Side-chain swaps in an antibody Fv against a PadR family regulator

Target, a PadR family transcriptional regulator from an Acidobacteriota bacterium: MTHGKTSFTPGTPLPDHWFHILLALADDNRHGLGIIQEVTAQTDGHIQIWPGMLYLALKRMTDDGLVAETEPPMGFVAGGGRPRFYRITPLGRRACKTEADRHARLVNAARAKRILTRNL

Starting Fv: VH: QVQLVQSGAEVKKPGASVKVSCKAFGYSFRFHYMHWVRQAPGQGLEWVGWIDPSTSSPKYAQKFQGRVTMTRDTSISTAYMELSRLRSDDTAVYYCARAQYNDDTEWLDVWGQGTMVTVSS VL: DIQMTQSPSSVSASVGDRVTIACRASQDIEDALNWYQQRPGKAPQLLIYAADNLQSGVPSRFSGSGSGTDFTLTINSLQPEDFATYYCQQEYTIYWTFGGGTKLEIK

Backbone model:
């Protein structure tokens, strides 16, 4: 039986753009444009998430309990309306940590195989 | 003051449905998950599921999948749990409870008074 | 589903005693473990979150410990108002589960 519609479980690999979104929310609550800007900044422009892809991911991640909508910051003013702000949930933090640990293990493997030869 | 007030006791026959309401006071209803937990007489707590009031997206415990529907009406800060095809072993007190959170954890900090649902022929 | 097993199912103790209640998870849940107290006829109330953090207003005689799969709740210097049933609950996944409960009777 495929799990399809059920939910994310800890230990399951995340899609790369989900990981970047979670990381972008790890230190601050952000609205959609803010998430895009932070992902771009944290990857030096190498990863750019299109708005359609972002909002589809946010819907799925919300359904899976990894992110949730939260109150906008006090005093925030947007020209055309009140954008939705998102927070990373405790489950989302655990998922992000698990994915970050997986990447760290790959870096260690690359170092052991002499692909990476410098201490970072 | 944060408070959850539930609808009154229900008596139902097997095969019927019941819908329990939970009205929230004193906080931003949209931004906290609402959980439902039941307790059969003399038994322990059993998690039924939760709903994200901002999106109406629910998650249900496996044993209730297909029989439970959780909804909400944000305009009146009210959550609902409907359980269908009732059996005698669905007799329980049903609680709603608000999820509180910090960066690392979630917990149920405010509980409704409970709604007794009795299923008998 | 993550199964949560509490032991003992009940315990009798005297005022002033130290009581320890155990909770075991069927898998590693890190510190994602909460404890609730339920007095007869009342809704449950949060006691401890994230294994060892006391909720505001909870007396310091309560403490929690553990991580991974094995957790304990300890009540030092038991008081008459501590007569209740205690439940552990995991929040490690979006599908929460409670332990079966431990009924504490004061003698």
């Amino acid at each position: 039986m495929t799990h399809g519609k059920t939910s994310f479980t800890p230990g399951t690999p995340l899609p790369d753009h989900w990981f970047h979104i979670l990381l972008a929310l790890a230190d601050d609550n952000r609205h959609g444009l803010g998430i895009i800007q932070e992902v771009t900044a944290q990857t030096d422009g190498h990863i750019q998430i299109w708005p359609g892809m972002l909002y589809l991911a946010l819907k799925r991640m919300t359904d899976d309990g990894l992110v949730a909508e939260t109150e906008p910051p006090m005093g925030f003013v947007a020209g055309g309306g009140r954008p939705r702000f998102y927070r990373i949930t405790p489950l989302g933090r655990r998922a992000c940590k698990t994915e970050a640990d997986r990447h760290a293990r790959l870096v260690n493997a690359a170092r052991a195989k002499r692909i990476l030869t410098r201490n970072l | 003051q944060v408070q959850l007030v539930q609808s009154g006791a229900e008596v139902k026959k097997p095969g019927a449905s019941v819908k329990v309401s939970c009205k929230a006071f004193g906080y931003s209803f949209r931004f906290h998950y609402m959980h439902w937990v039941r307790q059969a007489p003399g038994q322990g707590l059993e998690w039924v599921g939760w709903i994200d009031p901002s999106t109406s997206s629910p998650k249900y415990a496996q044993k209730f999948q297909g029989r439970v529907t959780m909804t909400r009406d944000t305009s009146i800060s009210t959550a609902y749990m409907e359980l269908s095809r009732l059996r005698s072993d669905d007799t329980a007190v049903y609680y709603c409870a608000r999820a509180q959170y910090n960066d690392d954890t979630e917990w149920l900090d405010v509980w409704g008074q409970g709604t007794m649902v009795t299923v008998s022929s | 589903d993550i199964q949560m097993t509490q032991s003992p199912s009940s315990v009798s103790a005297s005022v002033g005693d130290r009581v320890t209640i155990a909770c075991r998870a069927s898998q590693d849940i890190e510190d994602a473990l909460n404890w609730y107290q339920q007095r007869p006829g009342k809704a449950p109330q949060l006691l401890i979150y994230a294994a060892d953090n006391l909720q505001s207003g909870v007396p310091s005689r309560f403490s929690g410990s553990g991580s991974g799969t094995d957790f304990t709740l300890t009540i030092n210097s038991l008081q008459p108002e501590d007569f209740a049933t205690y439940y552990c609950q995991q929040e490690y996944t979006i599908y929460w589960t409670f332990g079966g409960g431990t009924k504490l009777e004061i003698k």

The site comprised target residues T62 to G65 around the end of a helix, V67 to E71 in a strand and loop, and R87, T89, P90, L91, R93 and R94 leading from a strand into another helix. It was acidic around D63, D64, E69 and E71, and basic around the arginines. Residues are numbered sequentially along each chain, without an antibody numbering scheme. All structures and binding outcomes here were computed, not measured.

In the starting model, heavy-chain R30 and K59 formed salt bridges with target E69 and D64 respectively, and heavy-chain F31 lay against target E69, T70 and E71. On the basic side, heavy-chain D103 paired with target R93, and light-chain E91 and Y92 held target R94.

Trial 1 made the swap heavy-chain T105N, and predicted binding was improved. The threonine, in CDR-H3, had only grazed target P90, whereas the asparagine brushed both P90 and R94. Elsewhere, heavy-chain W50 came to rest against target G65. Contacts this light suggest that a small adjustment of the loop or the docking contributed. The swap was carried forward.

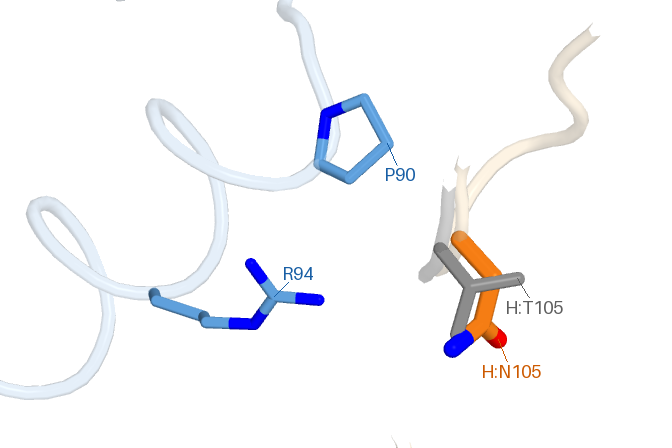
Heavy-chain T105N beside target P90 and R94, with the old side chain in gray, the new one in orange and target residues in blue. In every panel, a dashed line is a polar contact in that particular model; a bond that most other predictions lack is treated as absent in the text.

Trial 2 tested heavy-chain D103I + N105Q, and computed binding went down sharply. In CDR-H3, D103 had leaned on target R93, forming a salt bridge and a backbone hydrogen bond, while N105 had skimmed target P90 and R94. The variant could not be placed reliably on the target, so its contacts were unknown. Either the branched, nonpolar isoleucine or the longer amide might have disturbed the loop. Neither was kept.

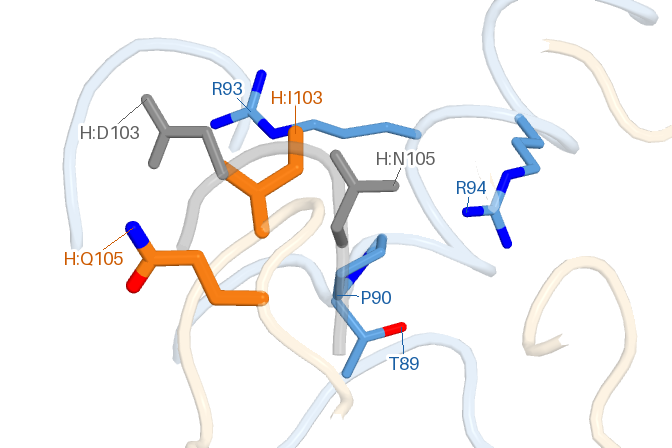
Heavy-chain D103I + N105Q, overlaid on the earlier design's pose, with target T89, P90, R93 and R94.

With heavy-chain W50S + D104V in trial 3, predicted binding was greatly reduced. W50 in CDR-H2 had covered target G65, and D104 in CDR-H3 had made a backbone hydrogen bond to target R94. No dependable model of the new complex emerged. Serine may have left a gap where the large ring had been, and valine may have strained the loop, but the two effects could not be separated.

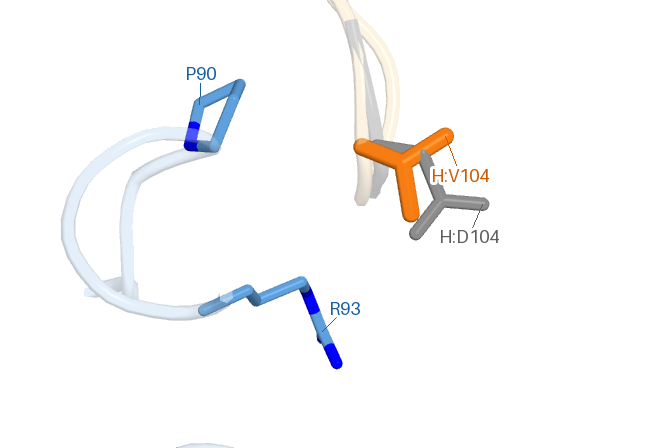
Heavy-chain D104V with target P90 and R93.

Trial 4 introduced heavy-chain N105E, and computed binding went down. The glutamate still grazed target P90 but no longer reached R94. Nearby, heavy-chain D103 lost its packing and salt bridge with target R93, and heavy-chain D104 took over the charge pairing. Another negative charge in an already acidic loop may have rearranged it unfavorably, despite the target's neighboring arginines. Asparagine stayed.

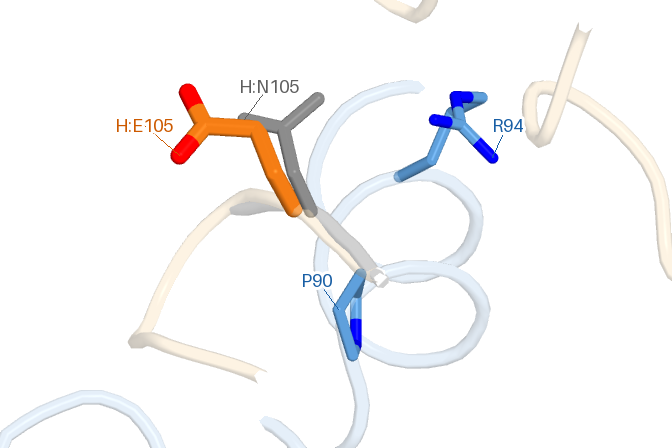
Heavy-chain N105E with target P90 and R94.

Heavy-chain F31Q + S54R, in trial 5, sent computed binding far down. F31 in CDR-H1 had lain along target E69, T70 and E71, and S54 in CDR-H2 had sat against target E69. An arginine might have paired with that glutamate, but the variant's position was too uncertain to assign contacts. Loss of the ring, crowding by the arginine, or both could explain the result.

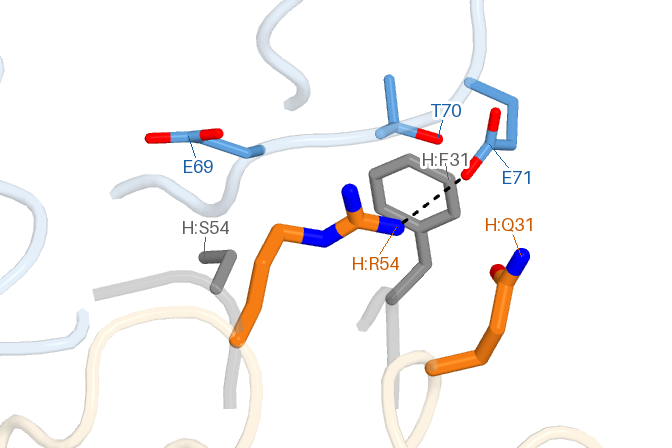
Heavy-chain F31Q + S54R with target E69, T70 and E71.

Trial 6 combined heavy-chain F31K + light-chain E30Y, and predicted binding was much reduced. Lysine replaced the ring facing target E69 to E71, and tyrosine replaced a CDR-L1 glutamate at the fringe of target R94. The model gave no trustworthy placement. A positive charge near the target's glutamates was apparently not enough to make up for what this pair of swaps cost.

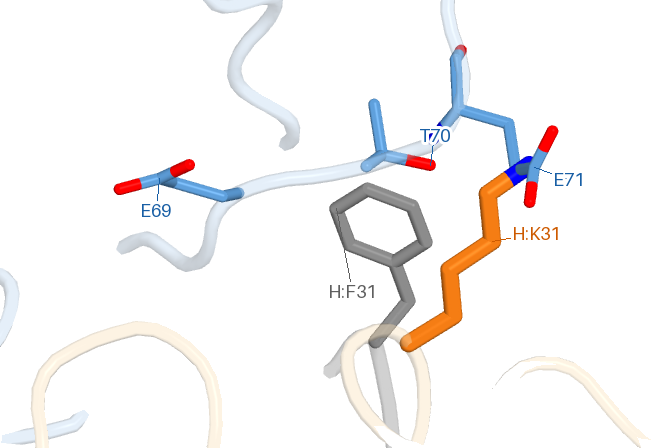
Heavy-chain F31K, overlaid on the earlier design's pose, with target E69, T70 and E71.

In trial 7, heavy-chain Y33R + D104S left predicted binding essentially unchanged. The CDR-H1 tyrosine had rested on target A68; the arginine instead lay against target G65 and hydrogen-bonded to its backbone. The serine preserved the backbone hydrogen bond to target R94, which evidently did not need an aspartate side chain. Meanwhile, heavy-chain D103 lost its salt bridge to target R93, and heavy-chain E106 stopped packing against target P90. Gains and losses may have cancelled. The best design so far still carried only heavy-chain T105N.

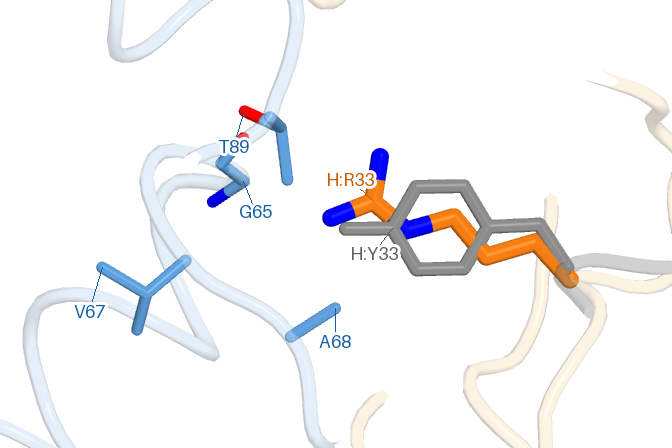
Heavy-chain Y33R with target G65, V67, A68 and T89.

Trial 8 tried heavy-chain F31D + S54N, and computed binding fell steeply. Both original residues had touched target E69, with the phenylalanine extending over T70 and E71. The new contacts could not be determined with confidence. Aspartate removed the ring and put a negative charge toward the target's glutamates, a plausible cause, although the asparagine may have contributed.

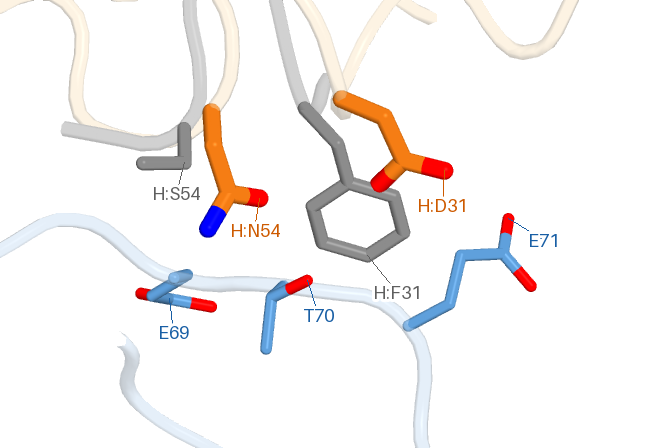
Heavy-chain F31D + S54N, overlaid on the earlier design's pose, with target E69, T70 and E71.

Trial 9 made heavy-chain F31N alone, and predicted binding was strongly reduced. The variant had no well-defined docking. Here, replacing the ring over target E69, T70 and E71 with a small neutral amide was sufficient for a large loss. That stretch of the target, though charged and polar, probably offered its backbone and side-chain carbons as a surface for a flat hydrophobic group. This would also fit the glutamine, lysine and aspartate variants.

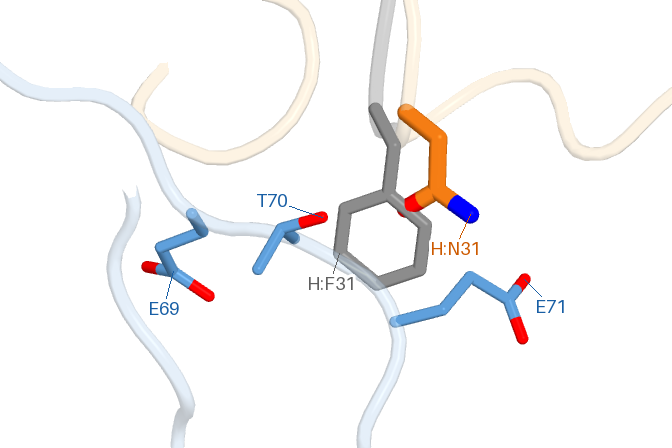
Heavy-chain F31N, overlaid on the earlier design's pose, with target E69, T70 and E71.

Trial 10 combined heavy-chain D103K + light-chain Y92W, and computed binding went up. The lysine gave up the salt bridge to target R93 but kept the packing and backbone hydrogen bond, so that charge pair appeared dispensable. In CDR-L3, the tryptophan lay against target R94 and made a backbone hydrogen bond to it, as the tyrosine had. A broader ring may cover an arginine better, but the contacts did not explain the gain, and neither swap was tested alone. Both joined heavy-chain T105N in the best design so far.

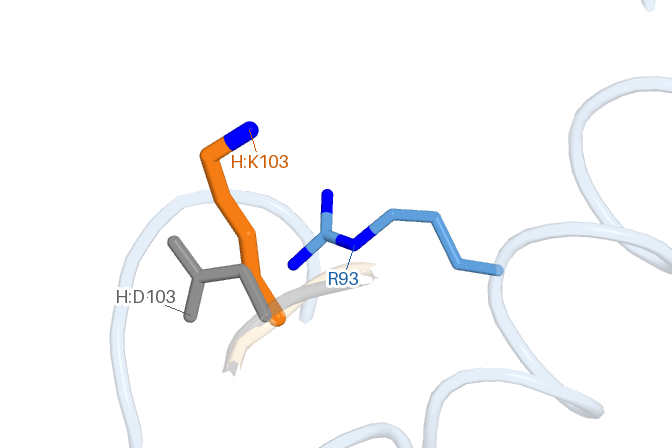
Heavy-chain D103K with target R93.

After light-chain I94V in trial 11, predicted binding was about the same. The CDR-L3 isoleucine had touched target D64 and L91, and the shorter valine reached only L91. The hydrophobic contact with the leucine thus survived, and the one with the aspartate seemed to add little. Isoleucine was retained.

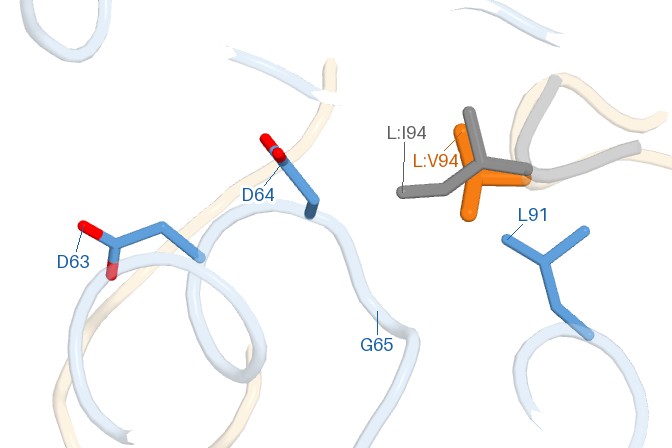
Light-chain I94V with target D63, D64, G65 and L91.

Trial 12 made heavy-chain S54A, and computed binding held steady. Alanine sat against target E69 just as serine had, which suggests that the hydroxyl mattered little and a small side chain was enough. The swap was not carried forward.

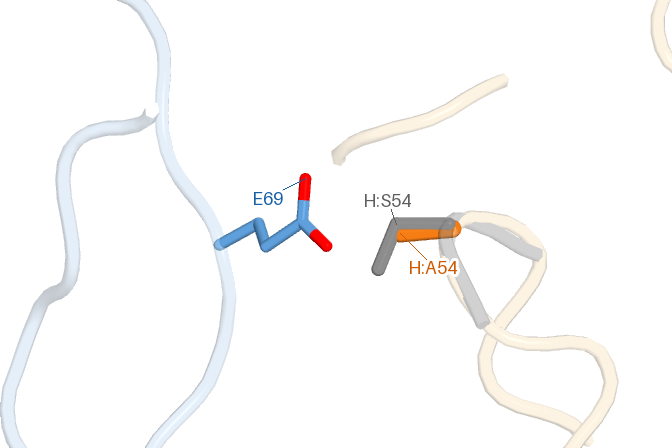
Heavy-chain S54A with target E69.

Light-chain T93G, in trial 13, made no clear difference to predicted binding. This CDR-L3 position only brushed target L91 with either residue. Around it, light-chain I94 traded its contact with target D64 for target F8 and P10, while heavy-chain K59 settled against target D64. Glycine may have let the loop shift between similarly favorable arrangements. Threonine stayed.

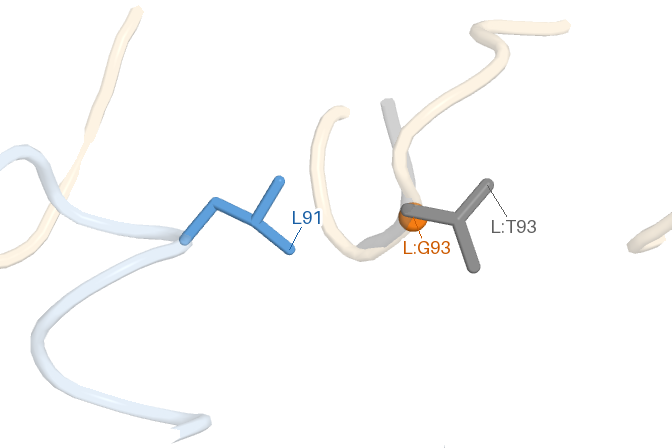
Light-chain T93G with target L91.

Trial 14 paired heavy-chain F31W + light-chain I94V, and predicted binding was reduced. Tryptophan covered target E69, T70 and E71 as phenylalanine had, and valine again kept target L91 while losing D64. Since the valine alone had been neutral, the tryptophan was the likelier cause. An aromatic ring seemed to preserve the docking where polar residues had not, but the larger ring may have fitted less well.

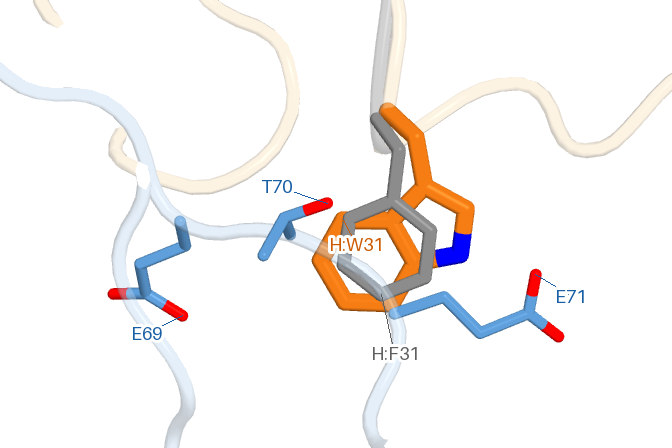
Heavy-chain F31W with target E69, T70 and E71.

The best design overall came from trial 10 and carried heavy-chain T105N + heavy-chain D103K + light-chain Y92W. Its predicted binding was greatly improved over the start, and its interface was modelled with moderate confidence.

Final Fv: VH: QVQLVQSGAEVKKPGASVKVSCKAFGYSFRFHYMHWVRQAPGQGLEWVGWIDPSTSSPKYAQKFQGRVTMTRDTSISTAYMELSRLRSDDTAVYYCARAQYNKDNEWLDVWGQGTMVTVSS VL: DIQMTQSPSSVSASVGDRVTIACRASQDIEDALNWYQQRPGKAPQLLIYAADNLQSGVPSRFSGSGSGTDFTLTINSLQPEDFATYYCQQEWTIYWTFGGGTKLEIK

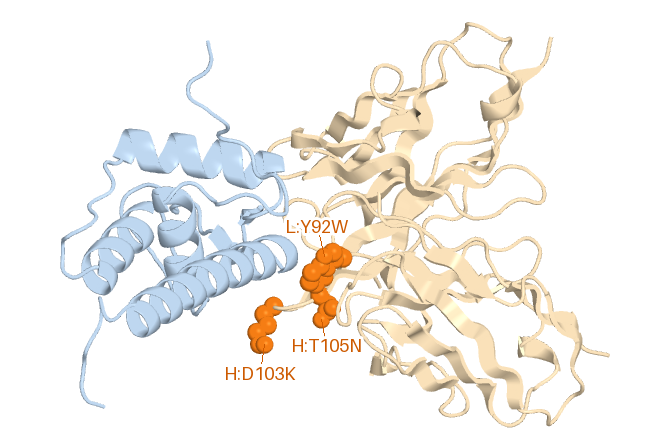
The whole final complex, with the target in pale blue, the binder in pale orange and side chains that differ from the start as orange spheres.

On the target's acidic side, the predictions most clearly favored phenylalanine at heavy-chain 31, lying across target E69 to E71. A small residue, serine or alanine, sufficed at heavy-chain 54. The salt bridges from heavy-chain R30 and K59 to target E69 and D64 persisted, as did heavy-chain S57 on target D63 and, on the basic side, heavy-chain Y101 on target R87, though none of these was varied.

Along the target helix from P90 to R94, the predictions favored packing and backbone hydrogen bonds over added negative charge. The preferred set was asparagine at heavy-chain 105, with lysine at heavy-chain 103 against target R93 and tryptophan at light-chain 92 against target R94, the last two supported only as a pair. Light-chain E91 supplied a salt bridge to target R94, and either isoleucine or valine at light-chain 94 suited target L91.

The predictions argued against polar or charged residues at heavy-chain 31, probably tryptophan there too, and glutamate at heavy-chain 105. They also disfavored heavy-chain D103I + N105Q and heavy-chain W50S + D104V, without showing which member of either pair to avoid.